Mutations in a minibinder against aminoglycoside 6-adenylyltransferase

The target was aminoglycoside 6-adenylyltransferase from Ktedonobacter sp. SOSP1-52.

Target sequence: MSRQAQSFWYYLLDSVCKLRRGDQWGTRQLFHVTVVPPLIRLLRLEAGATSHWHGYPAPQGIERALSPKRLSQLNACLPASASLNGMADALKNAANLAYEVCSNLATQHSYAWPQELAERVKLTLAR

Starting binder sequence: DEDEDEEEEDEEELEEFLRDLRKAAKEGGNPSTLIKEIQKLMVLAFKFLEKKDDNTLTPEEDKRFEEVEEIHREIIHILDEKLEEKDQ

In silico complex, binder last:
Amino acid sequence: MSRQAQSFWYYLLDSVCKLRRGDQWGTRQLFHVTVVPPLIRLLRLEAGATSHWHGYPAPQGIERALSPKRLSQLNACLPASASLNGMADALKNAANLAYEVCSNLATQHSYAWPQELAERVKLTLAR
Amino acid sequence: DEDEDEEEEDEEELEEFLRDLRKAAKEGGNPSTLIKEIQKLMVLAFKFLEKKDDNTLTPEEDKRFEEVEEIHREIIHILDEKLEEKDQ
């Protein structure tokens, strides 16, 4: 199982739980601290831009490492507001992006990832 | 009343399961065992999320939901630490 994919989807589920409890700041903090870093690492893996993987902050130089499309998708994971709706949209966008990236990595590099968990989380977020 | 008694016994079994899992997590359990247990926690989390969305979650179940969330986070953290140490 890919460690970054495992971390992303498990922490995203935890973030959804906080969201449904109405914990705005808890969701924002958990999302930023635990969900976004593995998402960025998955994007770097897909792009072949792993030079900043372990020795530097994951987001360093990300604007140069990603295609315009992937950078736009990553920017959509920034919450538009601290509100519950703003956080819900951010979590949905992150889930959709990571699902595409994990699917591509699985196809191109035989990456194992928790696809069933990911599908369940996406269904929960769509409600 | 049979179904109610079974639900009470199931809740007691759930409480014991969560207590044992929290203890195993604190004692630095085997990563393979923790992965299996976190999968069971995820089933519970999705059950509670559905009931929360449907407004059918009782106050007692809501307390259990919060406990499941906390234990889930603790186990993910331990797994990340153990797997990171192995990879380095």

All structures were computed, so every effect on binding is a prediction rather than a measurement.

Round 1 made Glu69Met in helix 3 of the starting binder, which served as the template, meaning the best design so far. Glu69 lay against target Cys17 and formed salt bridges with Lys18 and Arg21, close to the like-charged Asp14. The mutant ranked lower and could not be placed reliably on the target. Losing the attraction to the basic residues probably outweighed any relief from Asp14.

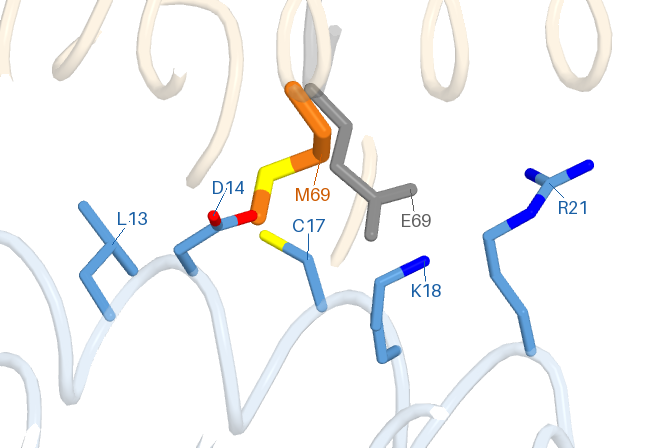
Glu69Met overlaid on the template pose, with the old side chain gray, the new one orange, and target residues including Asp14, Lys18 and Arg21 blue. The close-ups each come from a single predicted structure, whose polar contacts are dashed; only those that persist from model to model count as bonds in the text.

Round 2 replaced the same salt-bridging glutamate through Glu69Arg. This also ranked lower, and its binding mode was uncertain. Arginine could in principle pair with target Asp14, but Lys18 and Arg21 likely repelled it.

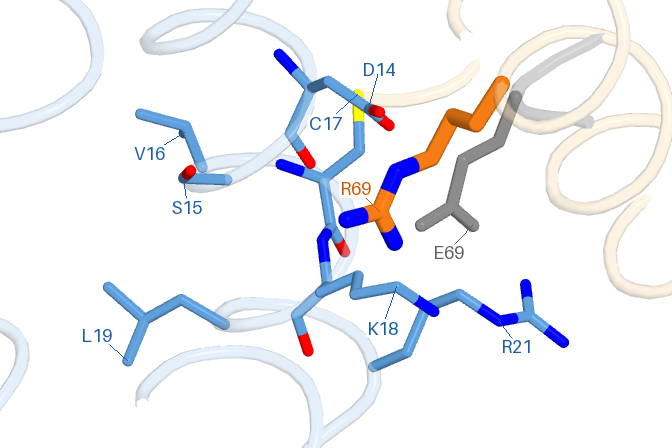
Glu69Arg overlaid on the template pose, near target Asp14, Lys18 and Arg21.

In round 3, Leu49Trp changed a helix 2 residue nestled among target Val16, Cys17, Arg20 and Thr124. The design ranked far lower. No dependable pose emerged, possibly because the indole ring was too large for the space.

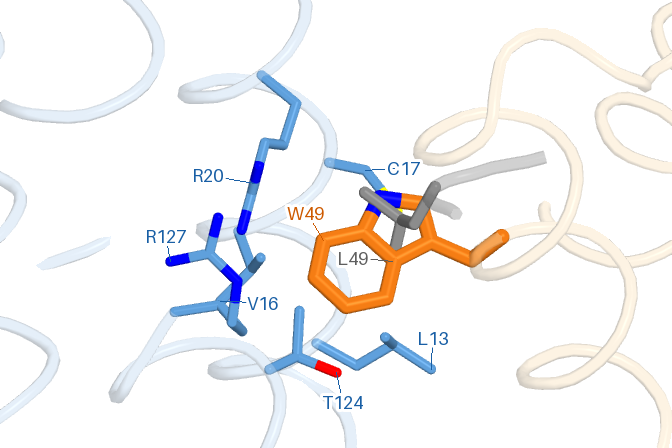
Leu49Trp among target Val16, Cys17, Arg20 and Thr124.

Round 4 tested Glu66Tyr in helix 3, where the glutamate leaned on target Arg21 and formed a salt bridge with it. The ranking hardly moved, and the template was kept. Tyrosine still rested on Arg21, suggesting that this bridge was dispensable or that ring packing made up for it.

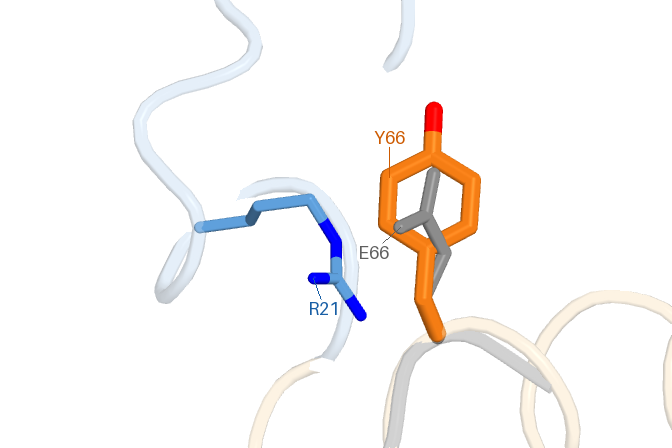
Glu66Tyr beside target Arg21.

Round 5 introduced Met42Gln in helix 2, at a methionine touching target Tyr10, Leu13 and Leu117. It ranked far higher and became the template. Glutamine kept the same neighbors. Elsewhere, binder His72 gained a hydrogen bond to target Asp14, binder Glu69 lost both its repulsion from Asp14 and its bridge to Lys18, and binder Lys52 came near target Arg21. A polar side chain of similar length may have let the helices settle differently, though the local contacts did not explain so large a gain.

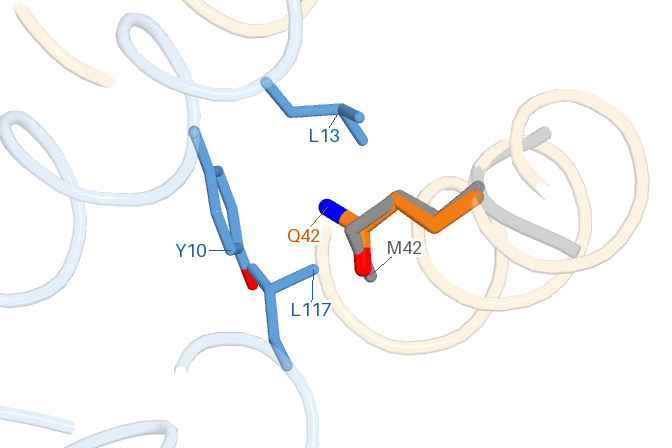
Met42Gln with target Tyr10, Leu13 and Leu117.

Round 6 combined Phe46Tyr/Lys52Leu/Phe65Asp/Glu66Lys. In helix 2, Phe46 had covered target Leu13, Leu117, Arg120 and Val121, and Lys52 had touched Arg20. In helix 3, Phe65 had met target Cys17, and Glu66 had paired with Arg21. The combination ranked far lower. Tyr46 hydrogen-bonded to the backbone of target Val121, Leu52 touched Arg20 and Arg21, and Asp65 bridged to Arg21, but Lys66 put a positive charge beside that arginine. Binder Gln42 and Leu49 also lost some packing. Repulsion and a looser fit may both have contributed.

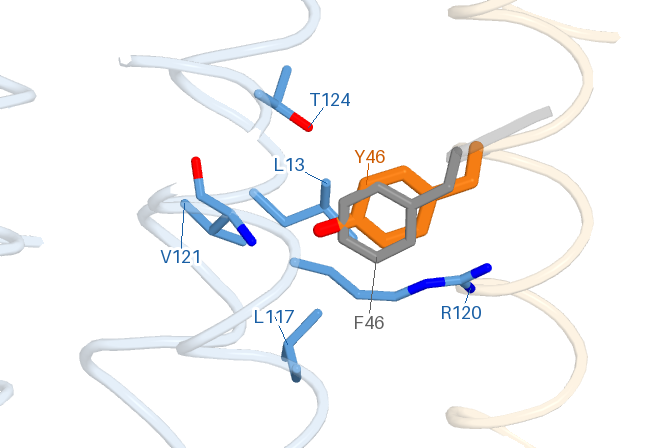
Phe46Tyr with target Leu13, Leu117, Arg120 and Val121.

Round 7 made Gln39Met/Gln42Phe/Phe65Ile/Leu83Tyr. Binder Gln39 had grazed target Tyr10, Gln42 had sat against Tyr10, Leu13 and Leu117, Phe65 against Cys17, and Leu83 against Arg3. The result ranked far lower, with no trustworthy placement. Crowding by a rigid ring at position 42 was one possible cause, but no mutation was tested alone.

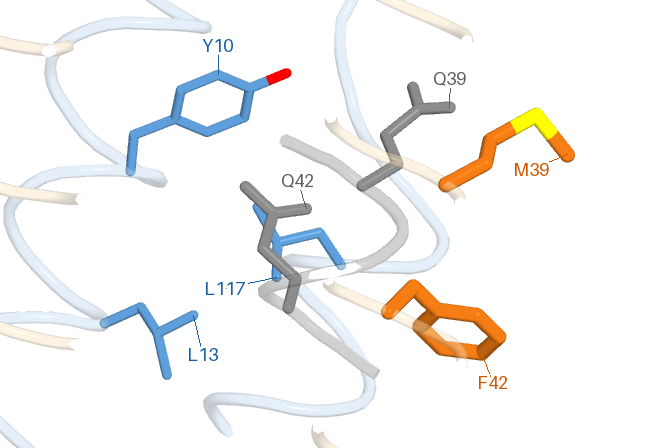
Gln42Phe and Gln39Met overlaid on the template pose, near target Tyr10, Leu13 and Leu117.

Round 8 applied Leu49Ile/Asp53Glu/Arg73Glu/Asp87Asn. Binder Leu49 had filled its site by target Val16 and Cys17, Asp53 had bridged to Arg20 and Arg127, Arg73 had touched Asp14 near Lys18, and Asp87 had bridged to Arg3. The variant ranked about level and was not adopted. Glu53 kept its bridges, while Ile49 and Asn87 made only glancing contact. Binder Glu73 and Glu69 paired with target Lys18 but sat near the acidic Asp14, so gains and losses may have canceled.

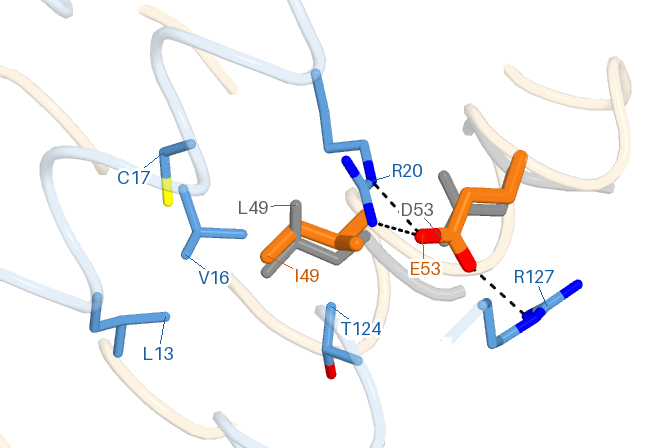
Leu49Ile and Asp53Glu with target Val16, Cys17, Arg20 and Arg127.

In round 9, Leu83Gln altered a residue late in helix 3 that rested on target Arg3. The rank was essentially unchanged, and leucine stayed. Glutamine made the same contact, so this spot did not appear to require a hydrophobic side chain.

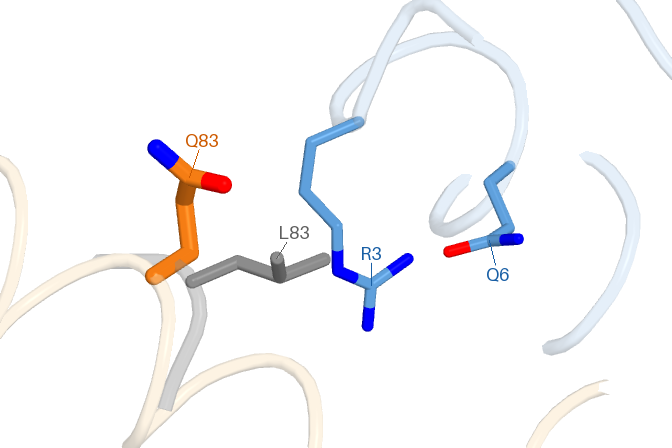
Leu83Gln near target Arg3 and Gln6.

Round 10 tried Glu69Asp, shortening a binder side chain that now touched target Cys17 and bridged to Arg21. It ranked alongside the template without replacing it. Aspartate kept the Cys17 contact, lost the bridge and lay near Asp14. Taken with the methionine and arginine results, this suggested that negative charge mattered more here than any particular salt bridge.

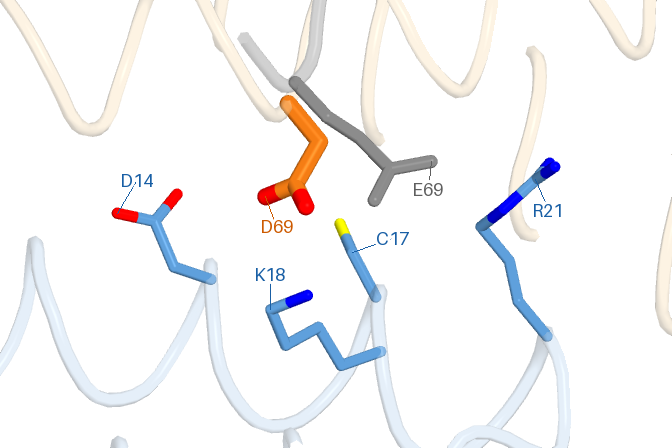
Glu69Asp with target Asp14, Cys17, Lys18 and Arg21.

Round 11 brought together Glu16Ala/Glu50Asp/Ile76Val/Asp80Glu. Glu16, in helix 1, had no lasting target contact. Binder Glu50 had touched target Arg127, Ile76 had lain on Tyr10 and Tyr11, and Asp80 had hydrogen-bonded to Ser7 and Tyr11. This design ranked higher, and all four mutations passed into the template. Asp50 formed a salt bridge with target Arg120, Val76 stayed on the tyrosines, and Glu80 kept the Ser7 bond while lying against Tyr11. Ala16 remained out of steady contact, and binder Glu69 gave up its Arg21 bridge and packed against target Asp14 and Lys18. The new bridge or the altered packing could have helped, but their effects were not separable.

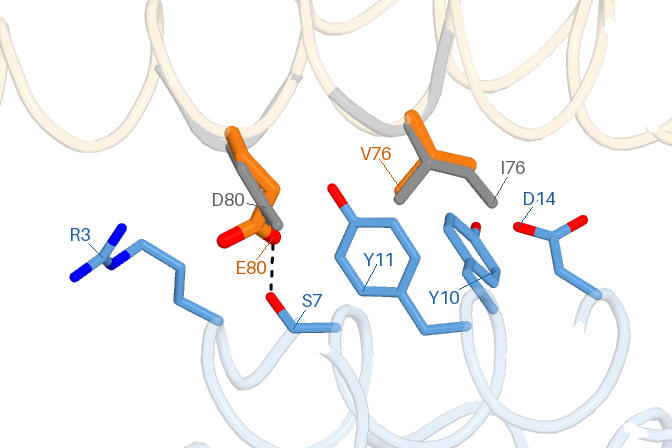
Asp80Glu and Ile76Val with target Ser7, Tyr10 and Tyr11.

Round 12 made Ala45Leu in helix 2, where alanine only just reached target Leu13 and Cys17. The ranking held steady, so alanine was retained. Leucine made fuller contact with both residues, but the extra packing apparently added little.

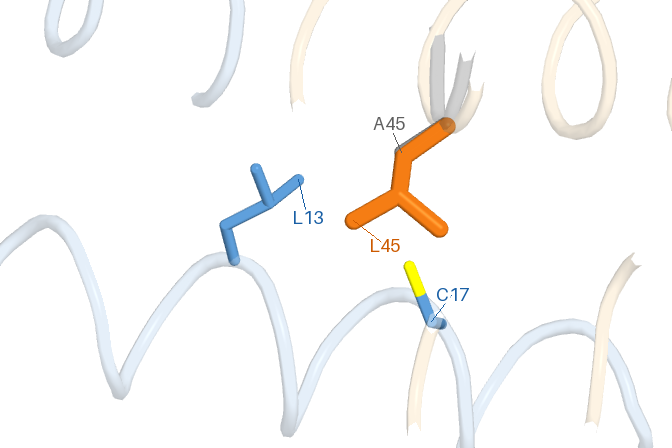
Ala45Leu beside target Leu13 and Cys17.

Round 13 tested Ile38Thr/Phe65Tyr/Arg73Lys/Glu80Asn. Binder Ile38 had contacted target Tyr10, Phe65 had covered Cys17 and Arg21, Arg73 had reached Asp14 and Leu30, and Glu80 had engaged Ser7 and Tyr11. The mutant ranked far lower. The binder shifted, and although Tyr65 kept its neighbors, Thr38 and Asn80 lost steady contact, and Lys73 was left only with the like charge of target Lys18. Losing hold of the target's tyrosines was a plausible cause, though no single mutation could be blamed.

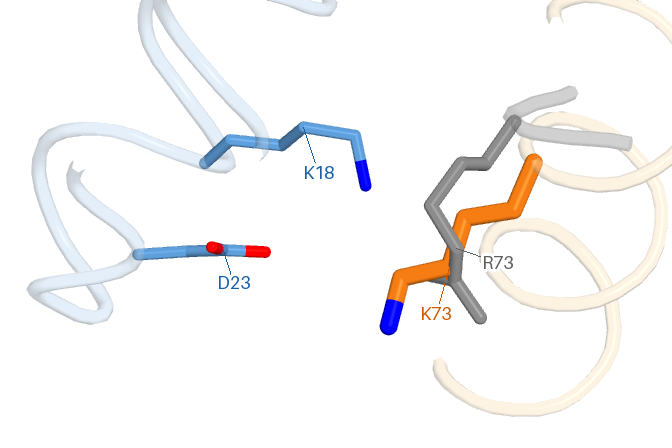
Arg73Lys near target Lys18 and Asp23, with the template overlaid on the new pose.

Round 14 introduced Ile35Leu/Leu49Glu/Asp62Leu/Glu69Ala. Binder Ile35 had brushed target Gln6 and Tyr10, Leu49 had sat by Val16 and Cys17, and Asp62 and Glu69 had bridged to Arg21 and Lys18, respectively. This set ranked far lower and gave no convincing complex. It removed salt-bridging acids and put a charge into a partly hydrophobic site, either of which could have hurt.

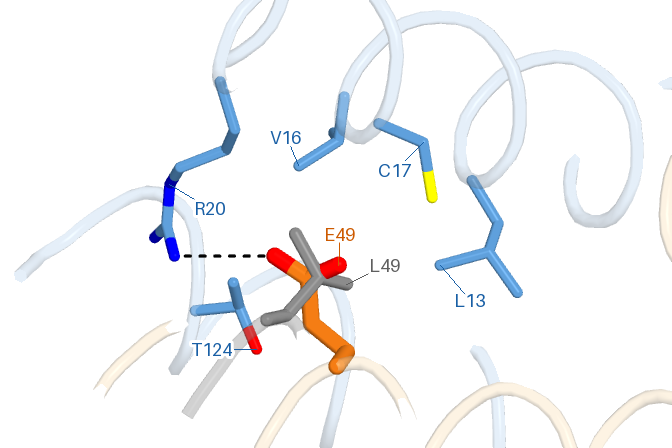
Leu49Glu among target Val16, Cys17, Arg20 and Thr124.

In round 15, Asp62Lys reversed the charge of a helix 3 residue paired with target Arg21. The single mutation ranked far lower. Its pose was too uncertain to interpret, but turning attraction into repulsion was the likely reason.

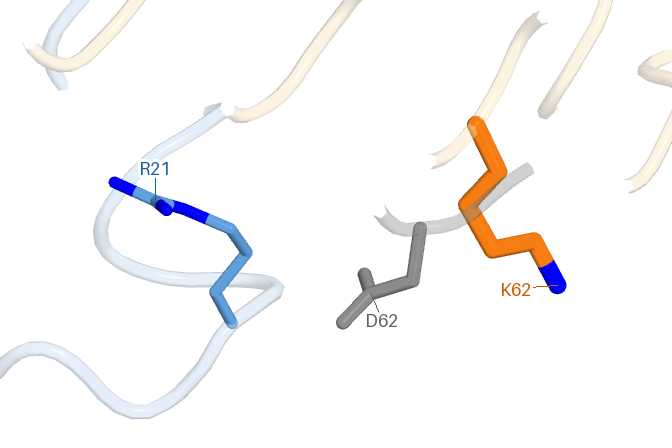
Asp62Lys beside target Arg21.

Round 16 made Phe46Ser, removing the binder ring that lay across target Leu13, Leu117, Arg120 and Val121. The design ranked much the same, and the template kept phenylalanine. Serine hydrogen-bonded to Arg120, which lost its bridge to binder Asp50. Binder His72 reached target Leu13 and binder Glu69 regained its Arg21 bridge, perhaps offsetting the missing ring.

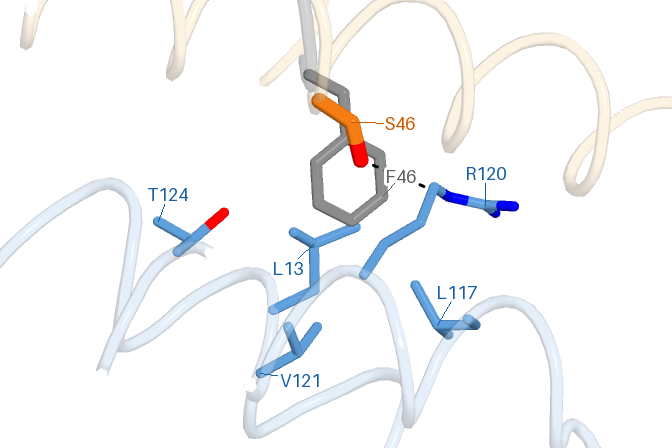
Phe46Ser with target Leu13, Leu117, Arg120 and Val121.

Round 17 tried His77Arg in helix 3, where histidine skimmed target Tyr11. With no real change in rank, the mutation was left out. Arginine touched Tyr11 just as lightly, consistent with a peripheral position. The bridge from binder Asp50 to target Arg120 again disappeared without evident cost.

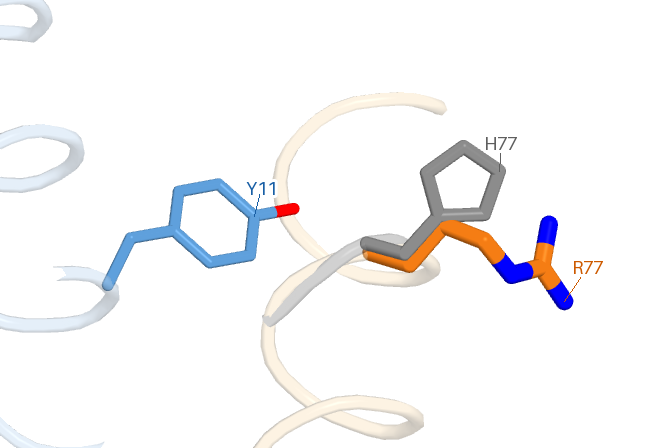
His77Arg near target Tyr11.

The best design overall came from round 11. It carried Glu16Ala/Met42Gln/Glu50Asp/Ile76Val/Asp80Glu, ranked far higher than the start and had a confidently predicted interface.

Final binder sequence: DEDEDEEEEDEEELEAFLRDLRKAAKEGGNPSTLIKEIQKLQVLAFKFLDKKDDNTLTPEEDKRFEEVEEIHREIVHILEEKLEEKDQ

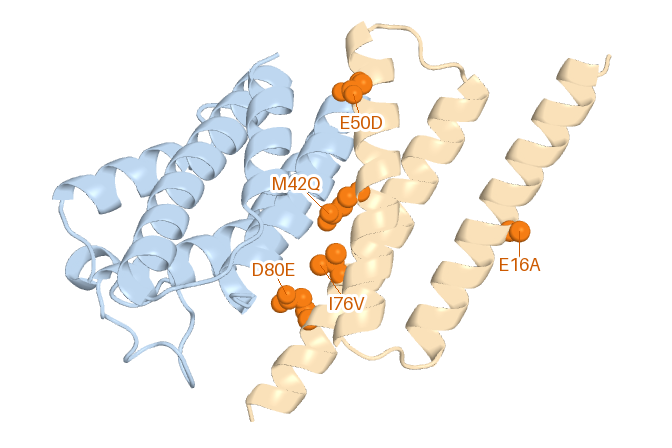
The final complex, with the target pale blue, the binder pale orange and the mutated side chains as orange spheres.

The predictions favored a binder whose helices 2 and 3 covered the target's Tyr10, Leu13 and Cys17 and offered acids to the surrounding basic residues. On the binder, the clearest preferences were glutamine over methionine at 42, a leucine-sized aliphatic residue at 49, and negative charge at 62 and 69, facing target Arg21 and Lys18. Contacts and combined mutations gave weaker support for hydrophobic residues at 38, 65 and 76, an acid at 53 toward target Arg20 and Arg127, and an acid at 80 that hydrogen-bonded to target Ser7.

Binder positions 45, 46, 66, 77 and 83 each tolerated a substitution without benefit, so added contact did not guarantee better predicted binding. The predictions argued against a bulky ring at 49, positive charge at 62 or 69, and loss of the acid at 69. More tentatively, they disfavored an aromatic residue at 42, an acid at 49, and giving up contact with target Tyr10 and Tyr11.